# Designing a minibinder around a MoaD/ThiS tryptophan

A tryptophan sits on a strand near the end of our target, a MoaD/ThiS family protein from Nitrospirota, offering a binder its broad aromatic ring. All structures and binding outcomes here are computed, with no experiments behind them.

Target sequence: MITIRVYGQTLLSCVEDPEIQCELDRPVLTVRDLLEAQADRLGSNILEFMRKSELLVTVNQKVSTLETKVKDGDVVKLTHQFHPQHDGALWHNP

Starting 65-residue minibinder: SYADARVRPYTRQVEDKGRTVTAWVFDLVLADGTVLARGQAVSPEDAARMMVSMYEIAEVYRDNQ

Structure prediction before any mutation:
Amino acid sequence: MITIRVYGQTLLSCVEDPEIQCELDRPVLTVRDLLEAQADRLGSNILEFMRKSELLVTVNQKVSTLETKVKDGDVVKLTHQFHPQHDGALWHNP
Amino acid sequence: SYADARVRPYTRQVEDKGRTVTAWVFDLVLADGTVLARGQAVSPEDAARMMVSMYEIAEVYRDNQ
Repeated sequence: MITIRVYGQTLLSCVEDPEIQCELDRPVLTVRDLLEAQADRLGSNILEFMRKSELLVTVNQKVSTLETKVKDGDVVKLTHQFHPQHDGALWHNP
Repeated sequence: SYADARVRPYTRQVEDKGRTVTAWVFDLVLADGTVLARGQAVSPEDAARMMVSMYEIAEVYRDNQ
């Protein structure tokens, strides 16, 4: 069982349920694979943010990426991370 | 622990394509001054969106304690 939690009003406005639990249907999945598999429950707006690289992802309280592998019992948290279009804009995460 | 993470907004002068411009900066900081994340924008429109995003990100960091 993997838990997906959605944080922040930007993403919360796009989902009916801010927390969903899902089963793995294969032994190795990335966060990207998980979110694509749950597209019907998450909705098209969340997937669009994923495609625009505007999702901040944590797995088990660690800042992660869409390529991080998930396993049974993991908690995946999603938040909107605005991606500025202007050249002088920067993001730094630890 | 990230339980005391907060957003610290400020401005500074930065170089952008050879010009000095005002940047809006949003630090996500701990009480001891550690900067967990930083967003910077050089337009008011991007700054407004960056600020909202940084406050939302702070919620996740505080929950990740």

The binder's helix covers that tryptophan, Trp91, and nearby Phe82, while its third strand pairs with the backbone of target Leu90 and His92. Each variant mutates the parent, meaning the best binder so far.

## The loop facing target His86

What does S43R do in the loop before the binder's helix?

Prediction: Computed binding goes up, and this variant becomes the parent. Ser43 has no stable partner, whereas Arg43 lies against target His86 and hydrogen-bonds to it, probably thanks to its longer reach. Binder Val42 also gains a backbone hydrogen bond with target Gly88.

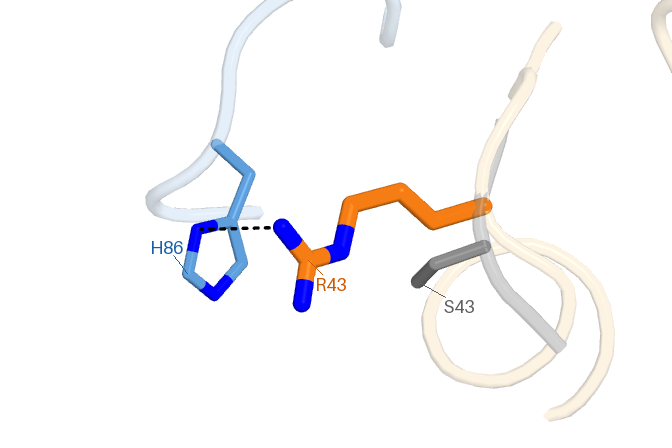
S43R beside target His86, with the old side chain gray, the new one orange and target residues blue. Only one of the repeated predictions is pictured each time, with dashes for its possible hydrogen bonds; the discussion ignores those that don't recur across predictions.

What about R43T at the same spot?

Prediction: Computed binding drops sharply. Threonine still touches target His86, but that hydrogen bond disappears, as does binder Val42's bond to target Gly88. Touching the histidine is apparently not enough.

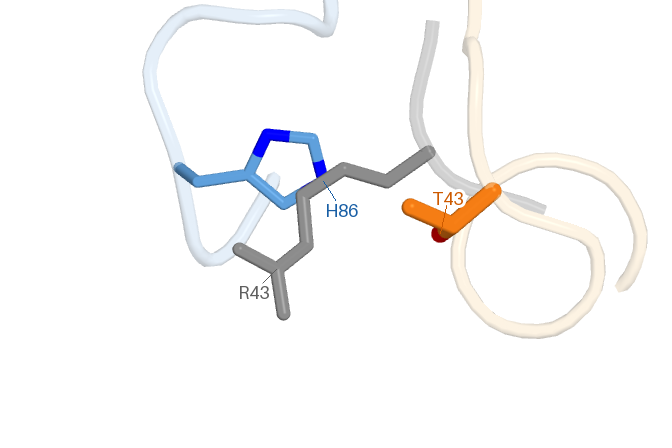
R43T beside target His86.

## The helix and third strand

How does L36A in the third strand fare with R49K and E59Q in the helix?

Prediction: The calculation disfavors the trio. Binder position 36 stays marginal, 49 still meets target Phe82, and 59 still bonds to target Gly8. Binder Val42 loses its backbone bond, but no single mutation can be blamed.

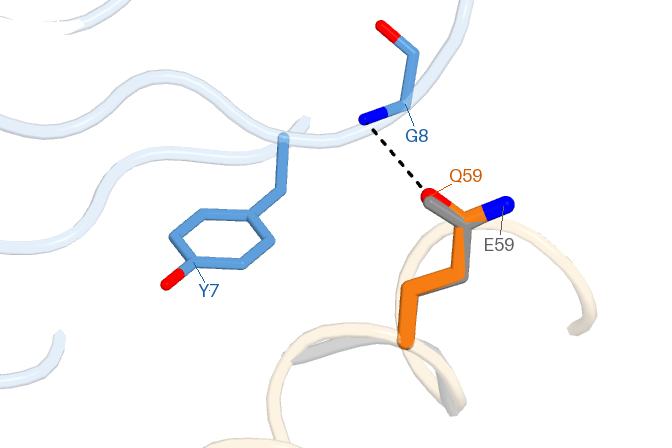
E59Q with target Tyr7 and Gly8.

What happens when A41R, R43N and M50L alter strand, loop and helix together?

Prediction: The variant is far less likely to bind, by the model, which finds no reliable placement for it. In the parent, Ala41 grazes target Gly88 and Ala89, Arg43 bonds to target His86, and Met50 rests on target Trp91. There are no trustworthy new contacts to compare.

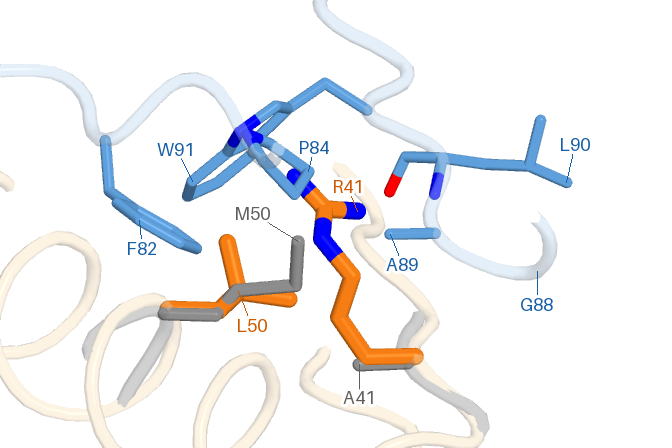
M50L and A41R laid onto the parent's pose, with target Phe82, Pro84 and Gly88 through Trp91.

And R38Y, V42A and D46E, across the same three segments?

Prediction: Computed binding falls steeply, and the binder docks differently. Its residue 38 trades backbone pairing with target His92 for Gln61 and Val63, residue 42 leaves target Gly88, and residue 46 moves from target Phe82 to Trp91 and His92. New contacts need not make a better interface.

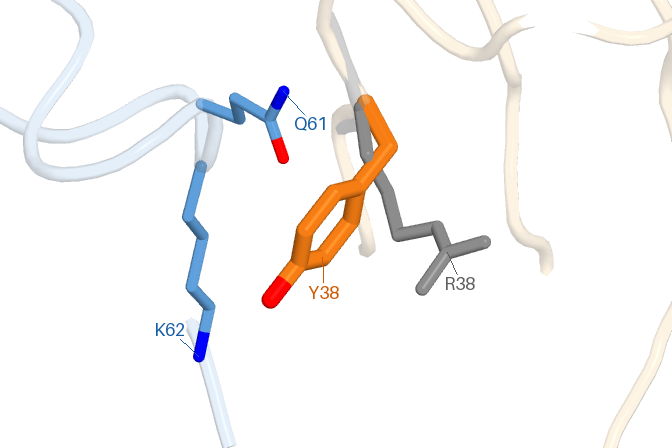
R38Y near target Gln61 and Lys62, with the parent laid onto the new pose.

What follows from R43Q and M50Q, plus Q65L at the binder's tip?

Prediction: The set is strongly disfavored by the calculation. Gln43 touches target His86 without a hydrogen bond, and residue 50 shifts from target Trp91 to Phe82, while Leu65 adds contacts with target Arg5 and Lys77. Polar glutamine may cover the tryptophan poorly, though its effect is not isolated.

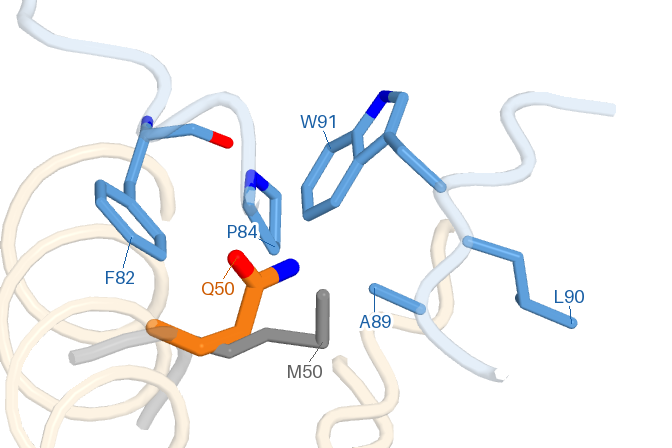
M50Q with target Phe82, Pro84, Ala89, Leu90 and Trp91.

How do the hydrophobic substitutions R43L, D46M and M50L compare?

Prediction: Modelled affinity falls a long way. Leu50 keeps target Trp91 and adds Phe82 and Pro84, Met46 adds target His86, and Leu43 bonds to that histidine through the backbone. However, binder Val42 loses its bond to target Gly88, and binder Ser53 leaves target Trp91. The extra packing seemingly cannot offset the losses.

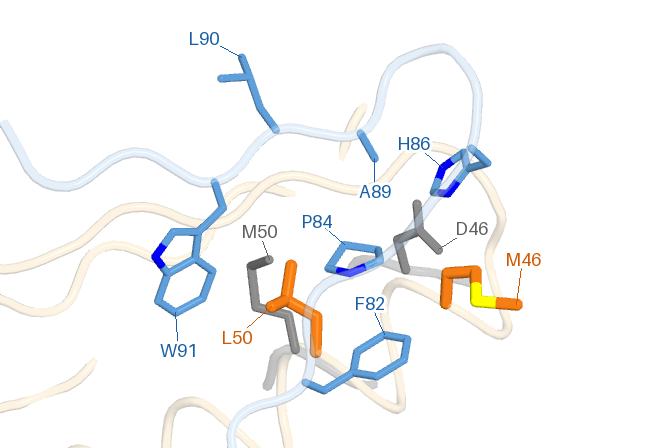
M50L and D46M with target Phe82, Pro84, His86 and Ala89 through Trp91.

## Along the paired strands

What does Q40Y do in the binder's third strand?

Prediction: It is expected to destabilize the complex substantially. Tyrosine keeps glutamine's backbone pairing and contact with target Leu90, so the local contacts do not explain this. Farther away, binder Glu56 loses its hydrogen bonds to target Thr10, perhaps reflecting a shifted fit.

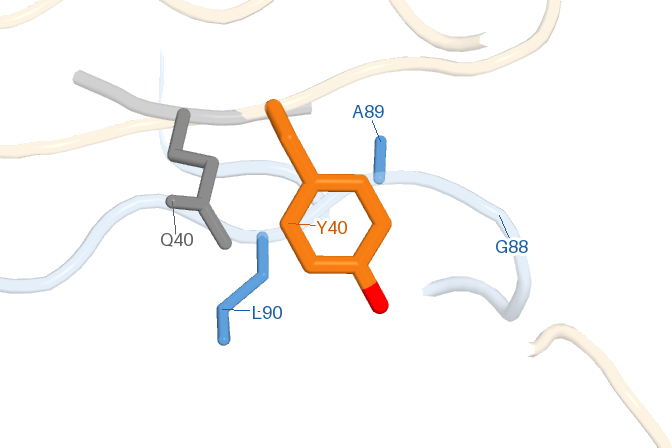
Q40Y with target Gly88, Ala89 and Leu90.

And A37K, earlier on that strand?

Prediction: Computed binding rises sharply, and Lys37 joins Arg43 in the parent. Alanine only brushes target residues 92 to 94. Lysine lies along target Trp91 and hydrogen-bonds to Gln81 and Asn93. Its hydrocarbon stem likely suits the ring while its amine reaches polar partners.

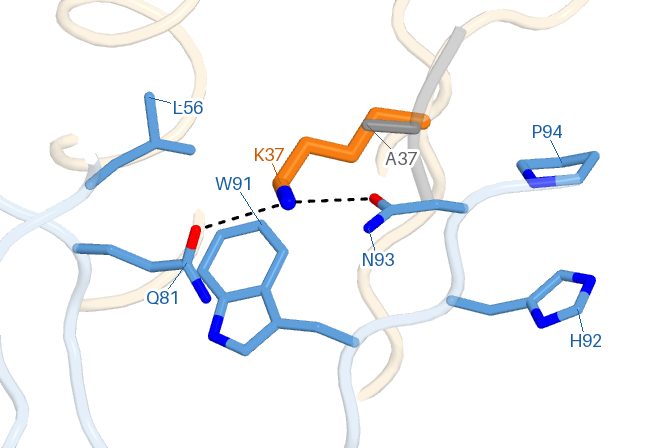
A37K with target Leu56, Gln81 and Trp91 through Pro94.

## The binder's tail and sheet

Does D63E, in the tail after the helix, make a difference?

Prediction: Computed binding is about level, so the parent stays. Asp63 hydrogen-bonds to target Tyr7 and forms a salt bridge with target Lys77. The longer glutamate only leans on Tyr7, suggesting those polar links are dispensable.

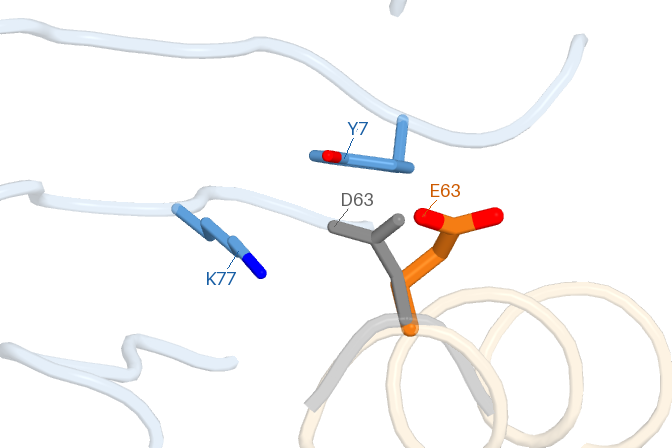
D63E with target Tyr7 and Lys77.

What if Q40E puts a charge on the third strand?

Prediction: Modelled affinity holds roughly steady, and the mutation is not kept. Glutamate, similar in size to glutamine, preserves the backbone pairing with target Leu90.

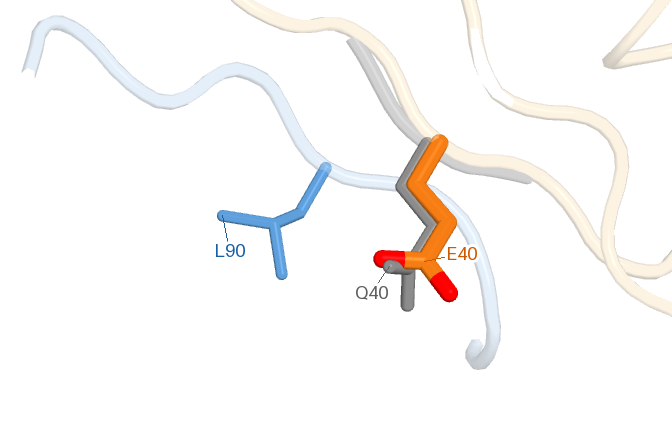
Q40E beside target Leu90.

How about E15V on the binder's first strand?

Prediction: The calculation has no real preference, and the parent is unchanged. Neither side chain makes lasting contact with the target, which probably explains the indifference.

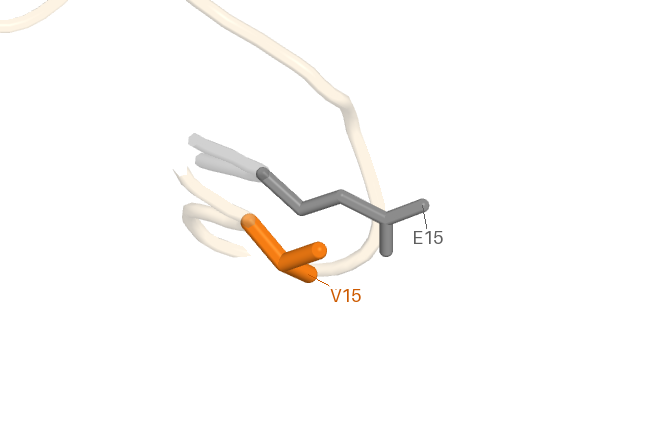
E15V, with no target residue close enough to draw.

## From the helix to the tail

What does a large ring do on the helix, in M50W?

Prediction: Computed binding goes down heavily. Methionine contacts target Trp91, but the new tryptophan settles against target Phe82 and Pro84 instead. Binder Lys37 also loses its bond to target Asn93. A flexible chain may fit here better than a rigid ring.

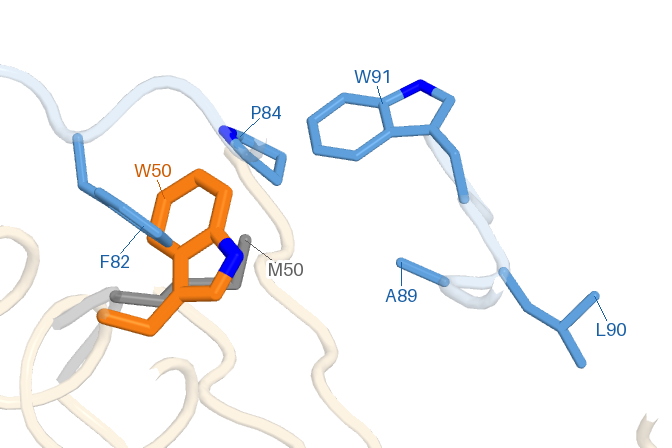
M50W with target Phe82, Pro84, Ala89, Leu90 and Trp91.

What if D63R reverses a charge in the tail?

Prediction: The variant is less likely to bind, by the model. Arginine keeps contact with target Tyr7 but loses aspartate's polar links. Glutamate loses them too without a penalty, so a positive charge near target Lys77 is the likelier cause.

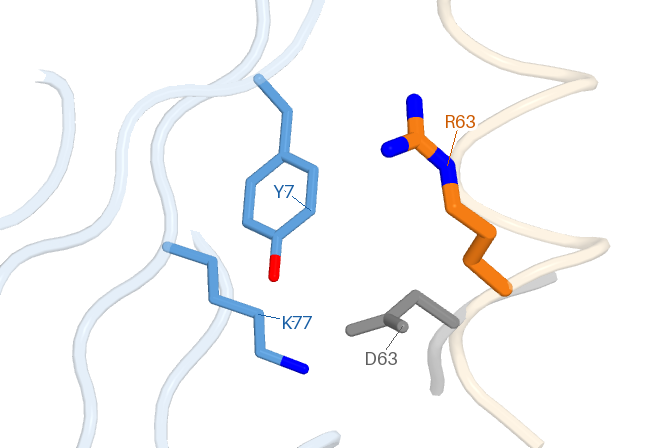
D63R with target Tyr7 and Lys77.

How does the helix respond to E56P?

Prediction: The calculation strongly disfavors it and yields no dependable pose. Glu56 hydrogen-bonds to the backbone of target Gln9 and Thr10, and to the Thr10 side chain. Proline lacks that carboxylate and tends to disrupt helices, and either effect could be responsible.

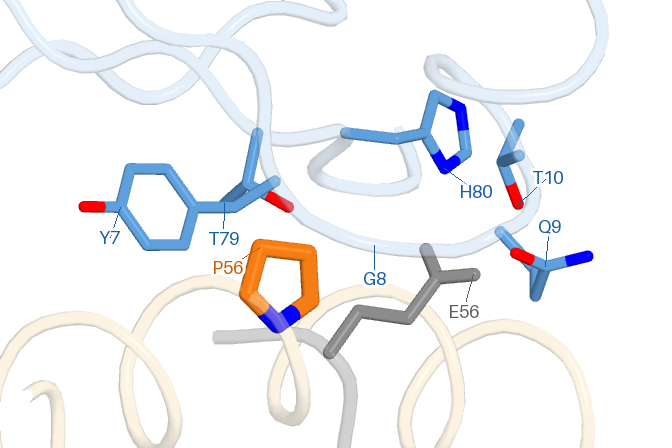
E56P laid onto the parent's pose, with target Tyr7 through Thr10, Thr79 and His80.

## The edges of the interface

What does Q65F do at the binder's tip?

Prediction: Computed binding barely moves, and the parent stands. A backbone hydrogen bond to target Gln61 gives way to packing against target Gln61 and Lys62, possibly an even trade.

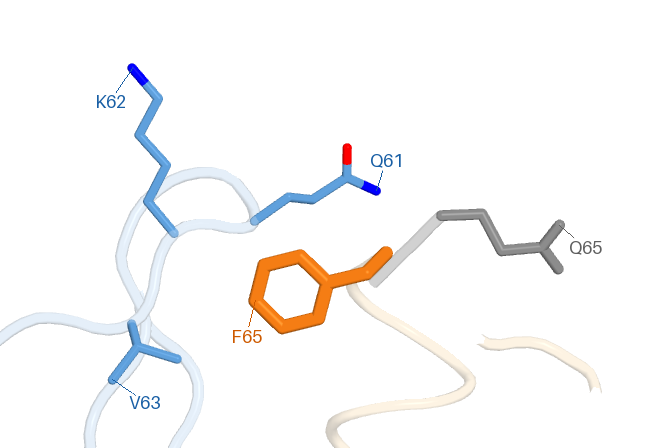
Q65F with target Gln61, Lys62 and Val63.

What about D16H and Q40I in the strands, with Y61F in the helix?

Prediction: Modelled affinity rises, and all three are kept. His16 reaches target Asp87, where aspartate has no steady contact. Ile40 keeps the backbone pairing and nestles against target Leu90, while Phe61 touches target Val63 as tyrosine does. Removing a like charge and adding hydrophobic contact could both help, but their effects cannot be separated.

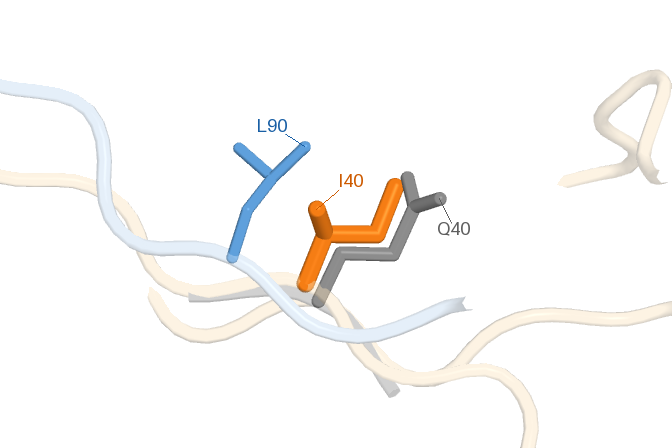
Q40I beside target Leu90.

## The whole interface

This last variant is the best overall, carrying D16H, A37K, Q40I, S43R and Y61F. Its computed binding is far above the starting design's, and its interface is predicted with confidence.

Final sequence: SYADARVRPYTRQVEHKGRTVTAWVFDLVLADGTVLKRGIAVRPEDAARMMVSMYEIAEVFRDNQ

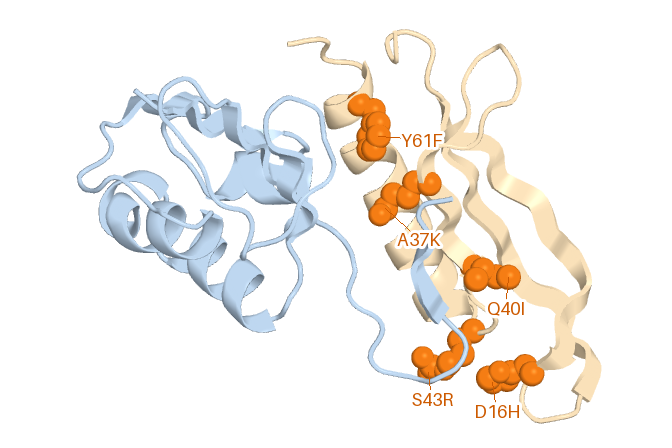
The final complex, with the target pale blue, the binder pale orange and side chains that differ from the start as orange spheres.

The predictions favor a binder that pairs its backbone at positions 38, 40 and 42 with target His92, Leu90 and Gly88, and surrounds target Trp91 with its own Lys37, Met50, Ser53, Met54 and Ile57. Long, positively charged side chains at binder positions 37 and 43 have the clearest support: lysine spans the tryptophan and nearby polar groups, and arginine meets target His86, although their hydrogen bond is absent from the final model.

Elsewhere on the binder, the calculations favor keeping Glu56 against target Gln9 and Thr10, a medium-sized residue at 40, and an acidic one at 63. Positions 15 and 65 tolerate the single mutations tried. The predictions argue against bulky rings at 40 or 50, threonine at 43, arginine at 63 and proline at 56.